# Fitting a nanobody to the helical face of an Hpt domain

The site on this Hpt domain protein from Oceanospirillales posed a problem of mixed chemistry. Its helices presented methionine, leucine, valine and phenylalanine among acidic, basic and small polar residues, so a binder had to cover greasy surface without stranding the polar groups beside it.

Target sequence: MLNLESLHEMVGNDPDMVKELLGQFIETTQDDMRNLQDAIAAGNTRDVAGLAHRIKGSCFVVGASQLAEFADLLERDGREDNASRFDDLSSKIAAEFQQVLNAIDKLR

Starting nanobody (VHH): EVQLVESGGGLVQAGGSLRLFCAASGFTVDDYLIAWLRQAPGKRREWVALIYGPDITKYADSVKDRFTISRDNAKNTVSLQMNSLKPEDTAIYFCARAGPYGGVLWGQGTQVTVSS

Co-folded model of the target and the binder:
């Protein structure tokens, strides 16, 4: 779900930067998820792959490994022009993102 | 084999410049958060600069406007351009990658010495 050990090991001497990176993750991922829904509705599998890639990369900042796995699967499906799981994977991404948000809120 | 290798360290006069390089193997640098950290004698290791995602960069206040982190995906490297160097910048500089499962991959470190 959420694992801040890497972030704390690297940046934990600067608690304000840890907070900033968490905020950046939330803002960026919310934007990417909105754009993801538009790309799915438009049938644009390349944009889906690109947005899933961005979400996956953001997950590594905060150690959201389950969200990263769902994003990885969506990215692979998008690169293969395979829309059959887009609705399912995007729903799983949204649900897991909410769990990550709840975990971040408990830390603030 | 997954590893990070730093290079570019050395001796430089105050006010001078130096460029450090971090070469990655076994993974792609644009998939991860990559940071430079440093450890001065008798001090705790502290972060200096980081890069992740679509070229999002952050800097510690002590190096802001003097240091620039950048990424070369074709060479699979991250670099740190250090300008206006001060004796206080003397340290071992480490390249590090945040892991998705809570680990940190560390390079071996490269010494930077800024003489007055």
């Amino acid at each position: 779900m959420l694992n801040l050990e890497s972030l704390h090991e690297m940046v934990g001497n600067d608690p304000d930067m840890v907070k900033e990176l968490l905020g950046q993750f939330i803002e960026t991922t919310q934007d990417d998820m909105r754009n993801l829904q538009d790309a799915i509705a438009a049938g644009n599998t390349r944009d889906v792959a690109g947005l899933a890639h961005r979400i996956k990369g953001s997950c590594f900042v905060v150690g959201a490994s389950q969200l990263a796995e769902f994003a990885d699967l969506l990215e692979r499906d998008g690169r293969e022009d395979n829309a059959s799981r887009f609705d399912d994977l995007s729903s799983k991404i949204a649900a897991e993102f909410q769990q990550v948000l709840n975990a971040i809120d408990k830390l603030r | 084999e997954v590893q990070l290798v730093e290079s570019g360290g050395g001796l430089v006069q105050a006010g001078g410049s130096l460029r450090l390089f971090c070469a990655a193997s076994g993974f792609t640098v644009d998939d991860y958060l990559i940071a430079w950290l440093r450890q001065a004698p008798g001090k705790r290791r502290e972060w200096v600069a980081l890069i992740y995602g679509p070229d999002i960069t952050k800097y510690a206040d002590s190096v802001k406007d003097r240091f620039t982190i950048s990424r070369d995906n074709a060479k699979n490297t991250v670099s740190l351009q250090m300008n206006s160097l001060k004796p206080e910048d003397t340290a071992i500089y480490f390249c590090a990658r945040a892991g998705p499962y809570g680990g940190v991959l560390w390079g071996q470190g490269t010494q930077v010495t800024v003489s007055s």

Numbering runs sequentially along each chain, without an antibody scheme. All structures and outcomes were computed, and none was tested by experiment. Each trial mutated the reference, meaning the best design so far, and was compared with it.

## Trial 1: Ala98→Thr/Gly102→Leu

The Ala98→Thr/Gly102→Leu form was predicted to bind worse than the reference. In CDR3, Thr98 gained a hydrogen bond to the target's Ser6, but the backbone at 102 and 103 lost its bonds to that serine. The loop may have needed glycine's flexibility to approach so closely.

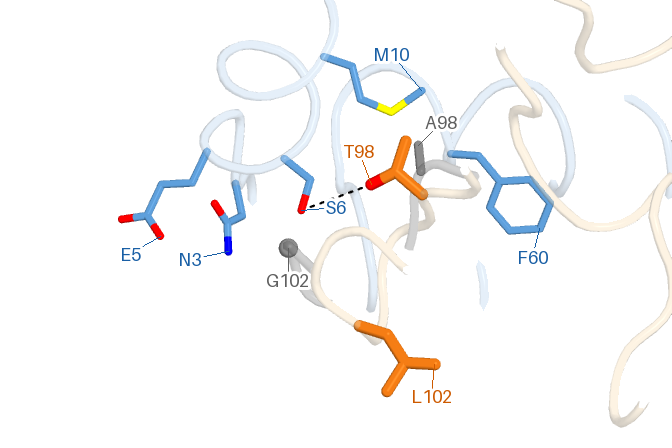
Ala98→Thr/Gly102→Leu near target Ser6, Met10 and Phe60, with old side chains gray, new ones orange and target residues blue. Here and below, any dashes link polar atoms that lie close in one sampled model; the text counts only contacts that most of the models share.

## Trial 2: Tyr101→Thr

Tyr101→Thr left predicted affinity about the same, and the reference stood. This CDR3 residue gave up its packing against target Ser65 but kept its backbone hydrogen bond to Asn3, suggesting that the ring contributed little.

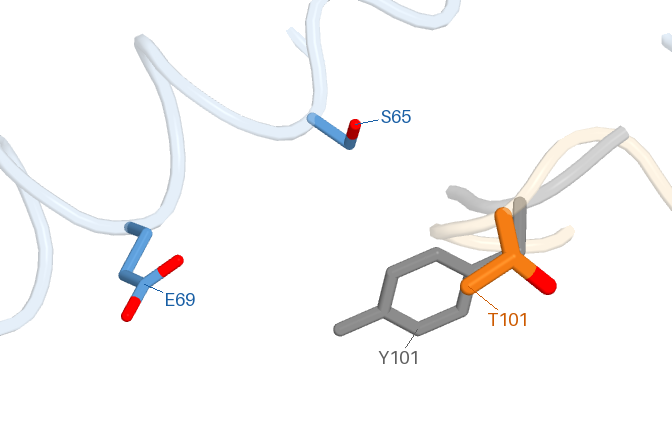
Tyr101→Thr beside target Ser65 and Glu69.

## Trial 3: Lys58→Leu

Lys58→Leu made the nanobody a poorer binder in the model. In CDR2, leucine still lay against target Met17, Glu20 and Leu21 and added Gln24, but it could not form lysine's salt bridge to Glu20. Framework Trp47 also let go of target Asp14. The added packing apparently did not repay these losses.

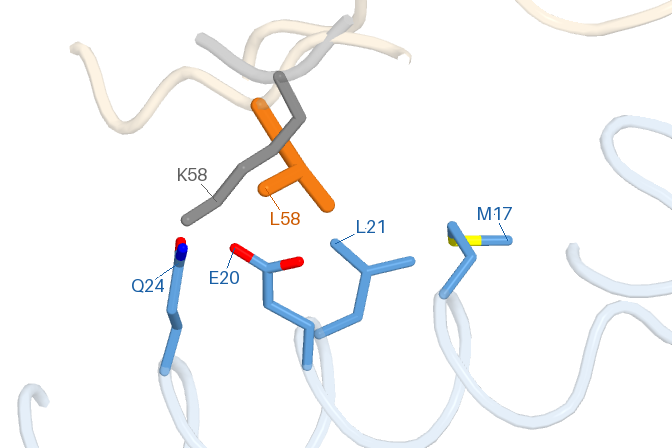
Lys58→Leu among target Met17, Glu20, Leu21 and Gln24.

## Trial 4: Val104→Arg

With Val104→Arg, predicted recognition was poorer. The CDR3 valine had touched target Ser6, Glu9 and Met10, whereas arginine held only Glu9, through a salt bridge. The binder's Gly103 and Trp106 lost their hydrogen bonds to Ser6 and Glu9, so the new ion pair probably displaced more than it supplied.

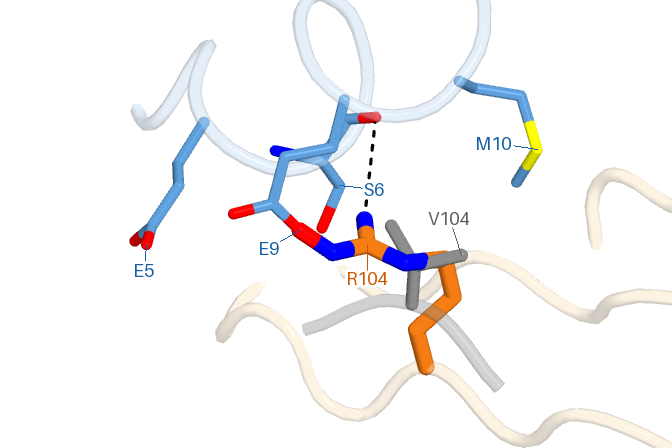
Val104→Arg beside target Ser6, Glu9 and Met10.

## Trial 5: Leu33→Phe/Pro100→Leu

With Leu33→Phe/Pro100→Leu, the complex was expected to be more stable, and this became the reference. In CDR1, Phe33 added target Leu7 and Phe60 to the existing contacts with Met10 and Val61. In CDR3, proline had reached only Phe60, while Leu100 also covered Cys59, Gly63, Ser65 and Ala68, mostly small residues that leave room for a branched side chain. Either mutation could have supplied the gain.

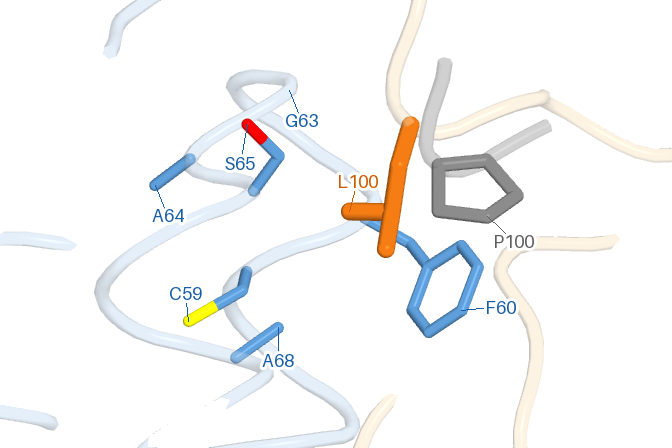
Pro100→Leu against target Cys59, Phe60, Gly63, Ser65 and Ala68.

## Trial 6: Ile34→Asp/Tyr52→Ser/Ala96→Leu

Introduced into the reference, Ile34→Asp/Tyr52→Ser/Ala96→Leu severely impaired predicted binding. The pose shifted. CDR2's Tyr52 had rested on target Leu21, Ser58 and Val61, but serine reached only Gly57. Leu96 in CDR3 met Met10, as alanine had, and Asp34 in CDR1 found no lasting partner. Position 34 usually faces the nanobody's core, so a charge there may also have disturbed the fold.

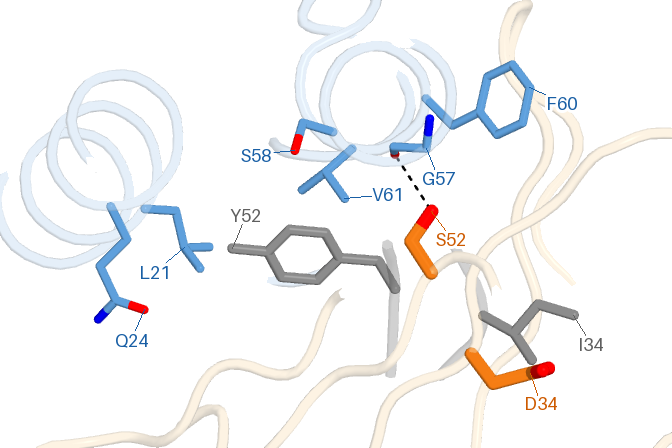
Tyr52→Ser and Ile34→Asp, with target Leu21, Gly57, Ser58 and Val61.

## Trial 7: Lys58→Phe/Leu100→Ser

The Lys58→Phe/Leu100→Ser form performed far worse than the reference in the prediction. Phe58 packed against target Leu21, Gln24 and Val61 but forfeited the Glu20 salt bridge and a hydrogen bond to Gln24. Ser100 retained only Phe60 of leucine's broad patch. Both losses plausibly contributed.

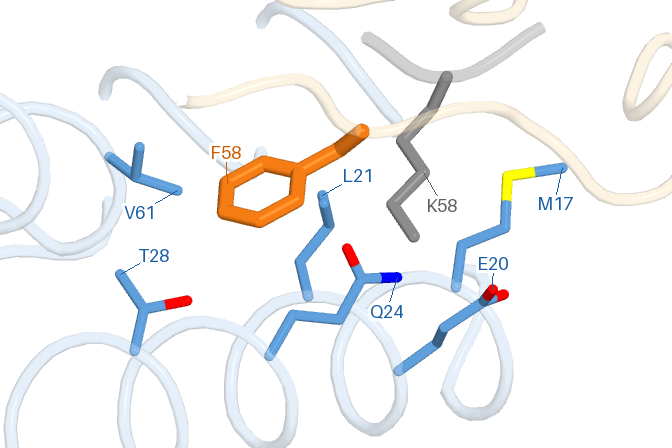
Lys58→Phe near target Glu20, Leu21, Gln24 and Val61.

## Trial 8: Gly53→Leu

Gly53→Leu brought a gain in predicted affinity and was carried forward. The CDR2 glycine had only grazed target Gly57 and Ser58, while leucine settled against Arg54 and Gly57. It probably filled vacant space, using the aliphatic stem of the arginine as a packing surface.

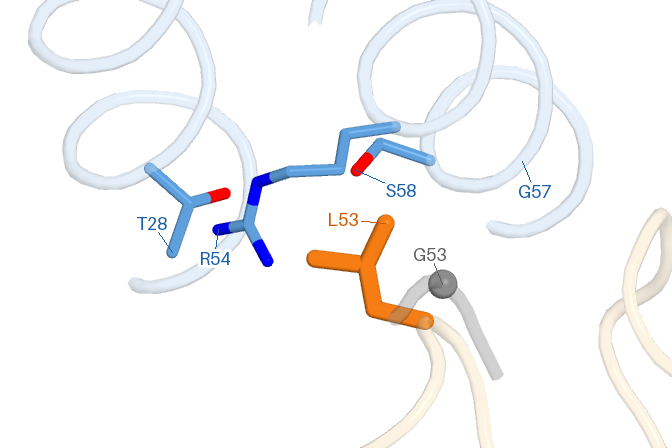
Gly53→Leu beside target Arg54, Gly57 and Ser58.

## Trial 9: Leu53→Lys/Tyr101→Asp/Gly102→Thr

Leu53→Lys/Tyr101→Asp/Gly102→Thr weakened modelled binding. Lys53 left target Arg54 and Gly57 for His53, perhaps repelled by the arginine. Asp101 hydrogen-bonded to target Ser65 but lost the backbone bond to Asn3. Thr102 only brushed Ser6, and the binder's Gly103 lost its bond to that serine, as it had when Gly102 was replaced before.

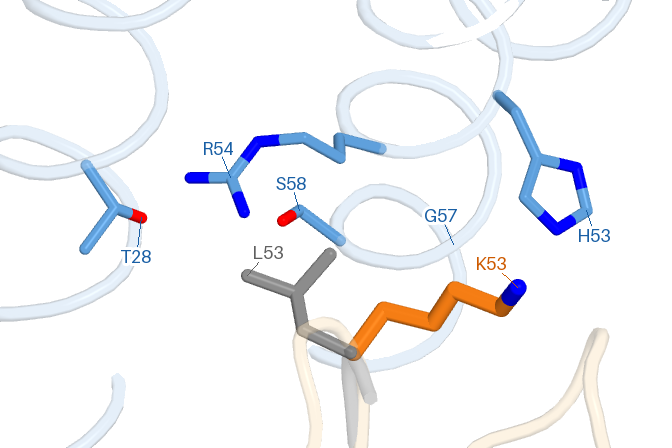
Leu53→Lys near target His53, Arg54 and Gly57.

## Trial 10: Leu50→Tyr/Ala96→Ile

In the Leu50→Tyr/Ala96→Ile variant, computed recognition was much poorer. CDR2's Tyr50 added target Met17 to its Leu21 contact, and Ile96 stayed on Met10. Nearby, however, the binder's Phe33, Trp47 and Lys58 lost packing against Phe60, Asp14 and Leu21, respectively. The added bulk may have crowded an already filled interface.

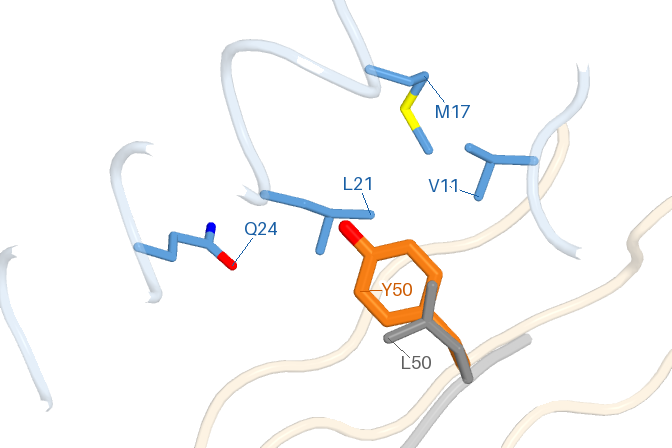
Leu50→Tyr among target Val11, Met17, Leu21 and Gln24.

## Trial 11: Asp30→Glu/Leu100→Asn/Tyr101→Arg

With Asp30→Glu/Leu100→Asn/Tyr101→Arg, the complex was predicted to be less stable. Polar Asn100 scarcely met the patch that leucine had covered, and Arg101 lost its hold on target Asn3 and Ser65. In CDR1, Glu30 lost even aspartate's glancing contact with target His53. The retreat at position 100 seemed the likeliest cause.

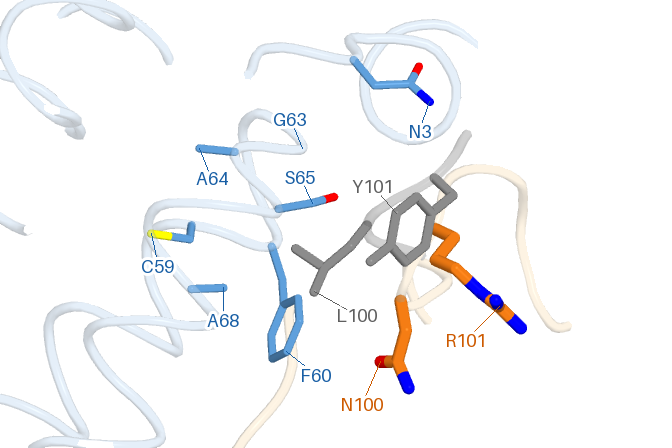
Leu100→Asn and Tyr101→Arg near target Asn3, Phe60 and Ser65.

## Trial 12: Asp30→Thr/Phe33→Trp

Asp30→Thr/Phe33→Trp sharply reduced predicted binding. Trp33 kept target Val61 but exchanged Leu7, Met10 and Phe60 for Leu21 and Phe25, and the binder's Trp47 released Asp14. Thr30 made no stable contact. Since Asp30 had contributed little contact, the oversized indole was the more likely culprit.

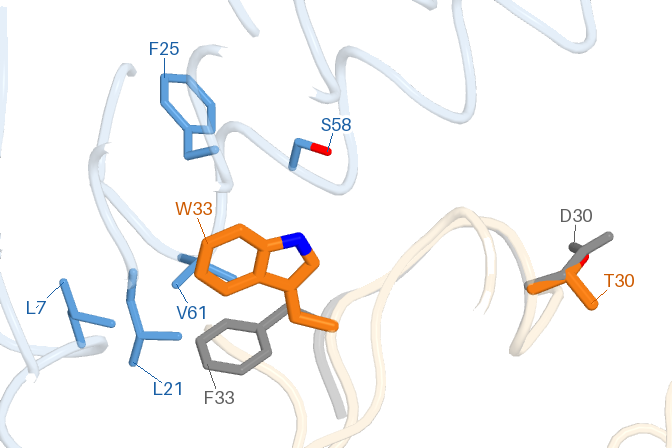
Phe33→Trp and Asp30→Thr, with the old binder laid onto the new pose near target Leu7, Leu21, Phe25 and Val61.

## Trial 13: Phe33→Tyr/Gly103→Lys

The Phe33→Tyr/Gly103→Lys form was predicted to bind far worse than the reference. Tyr33 kept target Leu7, Met10 and Val61 but lost Phe60, while Lys103 in CDR3 gave up the backbone bond to Ser6. The binder's Trp47 again left Asp14. Burying a hydroxyl among hydrophobic residues could have been costly, though the mutations were not separated.

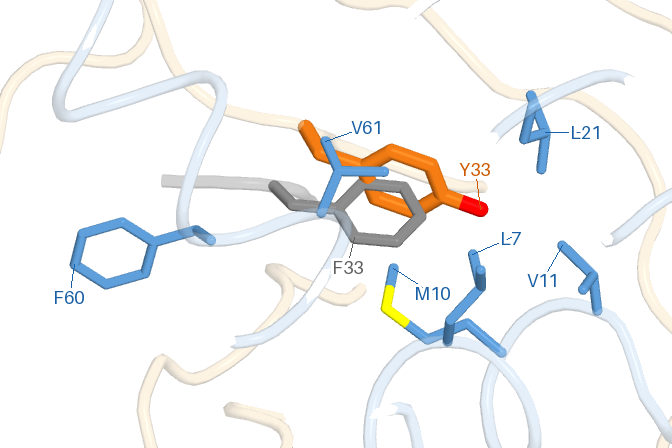
Phe33→Tyr among target Leu7, Met10, Phe60 and Val61.

## Trial 14: Tyr52→Gly/Arg97→Tyr

Tyr52→Gly/Arg97→Tyr caused a large loss in predicted affinity. Gly52 abandoned target Ser58 and Val61, while CDR3 position 97 merely skimmed Met10 before and after. The pose shifted, as it had with Ser52, suggesting that the tyrosine ring helped seat the nanobody.

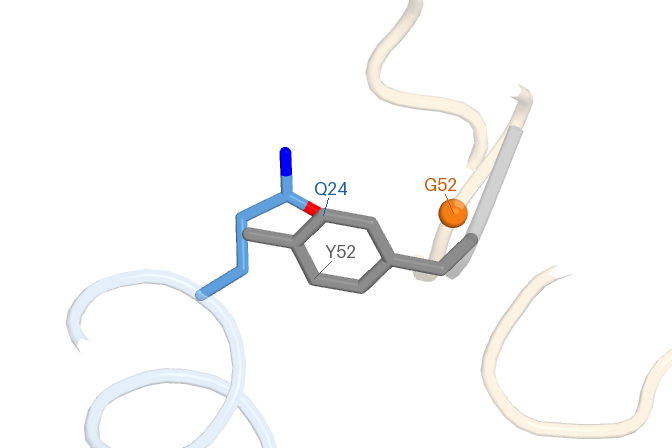
Tyr52→Gly, with the old binder laid onto the new pose near target Gln24.

## Trial 15: Phe33→Leu/Leu100→Ile

Phe33→Leu/Leu100→Ile made little difference to modelled binding and was not adopted. Leu33 lost target Leu7 and Phe60, while Ile100 covered the same patch as leucine and added Ala64. Unless the effects cancelled, the ring at 33 was dispensable, which pointed to Leu100 as the source of the gain in trial 5.

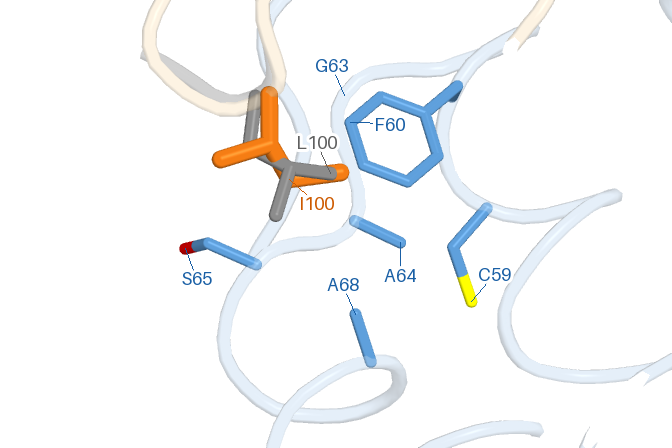
Leu100→Ile against target Cys59, Phe60, Ala64, Ser65 and Ala68.

## Trial 16: Phe33→Leu/Ala98→Pro/Gly103→Lys

In the Phe33→Leu/Ala98→Pro/Gly103→Lys variant, predicted recognition improved, and it became the reference. Leu33 now lay on target Leu21 and Val61, and Pro98 extended alanine's Met10 contact to Phe60 and Val61, taking over surface that Phe33 had covered. The binder's Asp31 gained packing against target His53 and Arg54. Lys103 again lost the Ser6 bond, so that loss was evidently tolerable here. Proline may also have stiffened the loop, but no mutation could be credited alone.

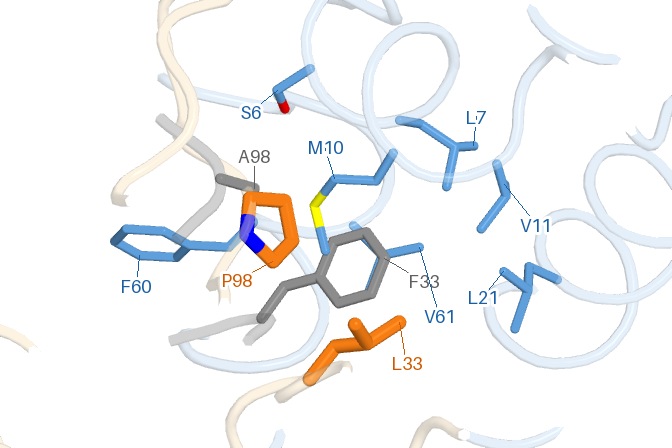
Phe33→Leu and Ala98→Pro among target Met10, Leu21, Phe60 and Val61.

## Trial 17: Lys58→Leu/Leu100→Pro/Tyr101→Ser

With Lys58→Leu/Leu100→Pro/Tyr101→Ser, the complex was expected to be far less stable. Leu58 lost the salt bridge to target Glu20 and the contact with Met17, Pro100 withdrew to Phe60 alone, and Ser101 left Ser65. New hydrogen bonds elsewhere apparently could not compensate.

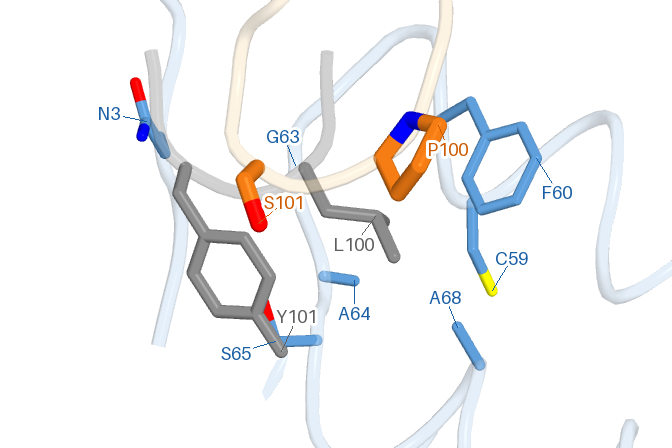
Leu100→Pro and Tyr101→Ser near target Asn3, Phe60, Ser65 and Ala68.

## The resulting design

The best design came from trial 16. It differed from the start by Gly53→Leu/Ala98→Pro/Pro100→Leu/Gly103→Lys, position 33 having returned to leucine. Its interface was modelled with confidence, and it was predicted to bind far better than the starting nanobody.

Final sequence: EVQLVESGGGLVQAGGSLRLFCAASGFTVDDYLIAWLRQAPGKRREWVALIYLPDITKYADSVKDRFTISRDNAKNTVSLQMNSLKPEDTAIYFCARPGLYGKVLWGQGTQVTVSS

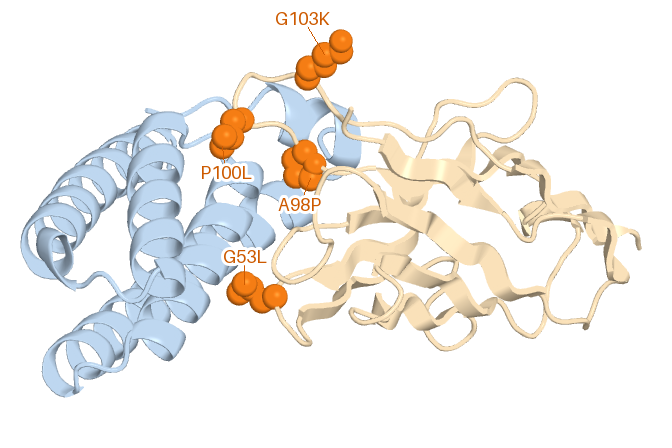
The final complex, with the target pale blue, the binder pale orange and side chains that differ from the start as orange spheres.

## What the target wants from a binder

The predictions favored well-fitted hydrophobic side chains over sheer bulk. Binder position 100 did best with leucine or isoleucine spread across the target's Cys59-to-Ala68 patch, and Leu53 paid off against target Arg54. The target's central Met10, Leu21, Phe60 and Val61 were best covered by the binder's Leu33 and Pro98 together, with Tyr52 and Leu50 alongside and Val104 bridging Met10 and the polar edge.

At that edge, the models favored keeping the binder's Lys58 paired with Glu20, Trp47 bonded to Asp14, Trp106 to Glu9, and the Gly99 backbone to Ser6. The ring of Tyr101 appeared optional.

The clearest mutations to avoid, each tested alone, were leucine at 58 and arginine at 104. Evidence from combined mutations also argued against tryptophan or tyrosine at 33, small residues at 52, lysine at 53, larger residues at 50, 96 or 102, and proline or polar side chains at 100.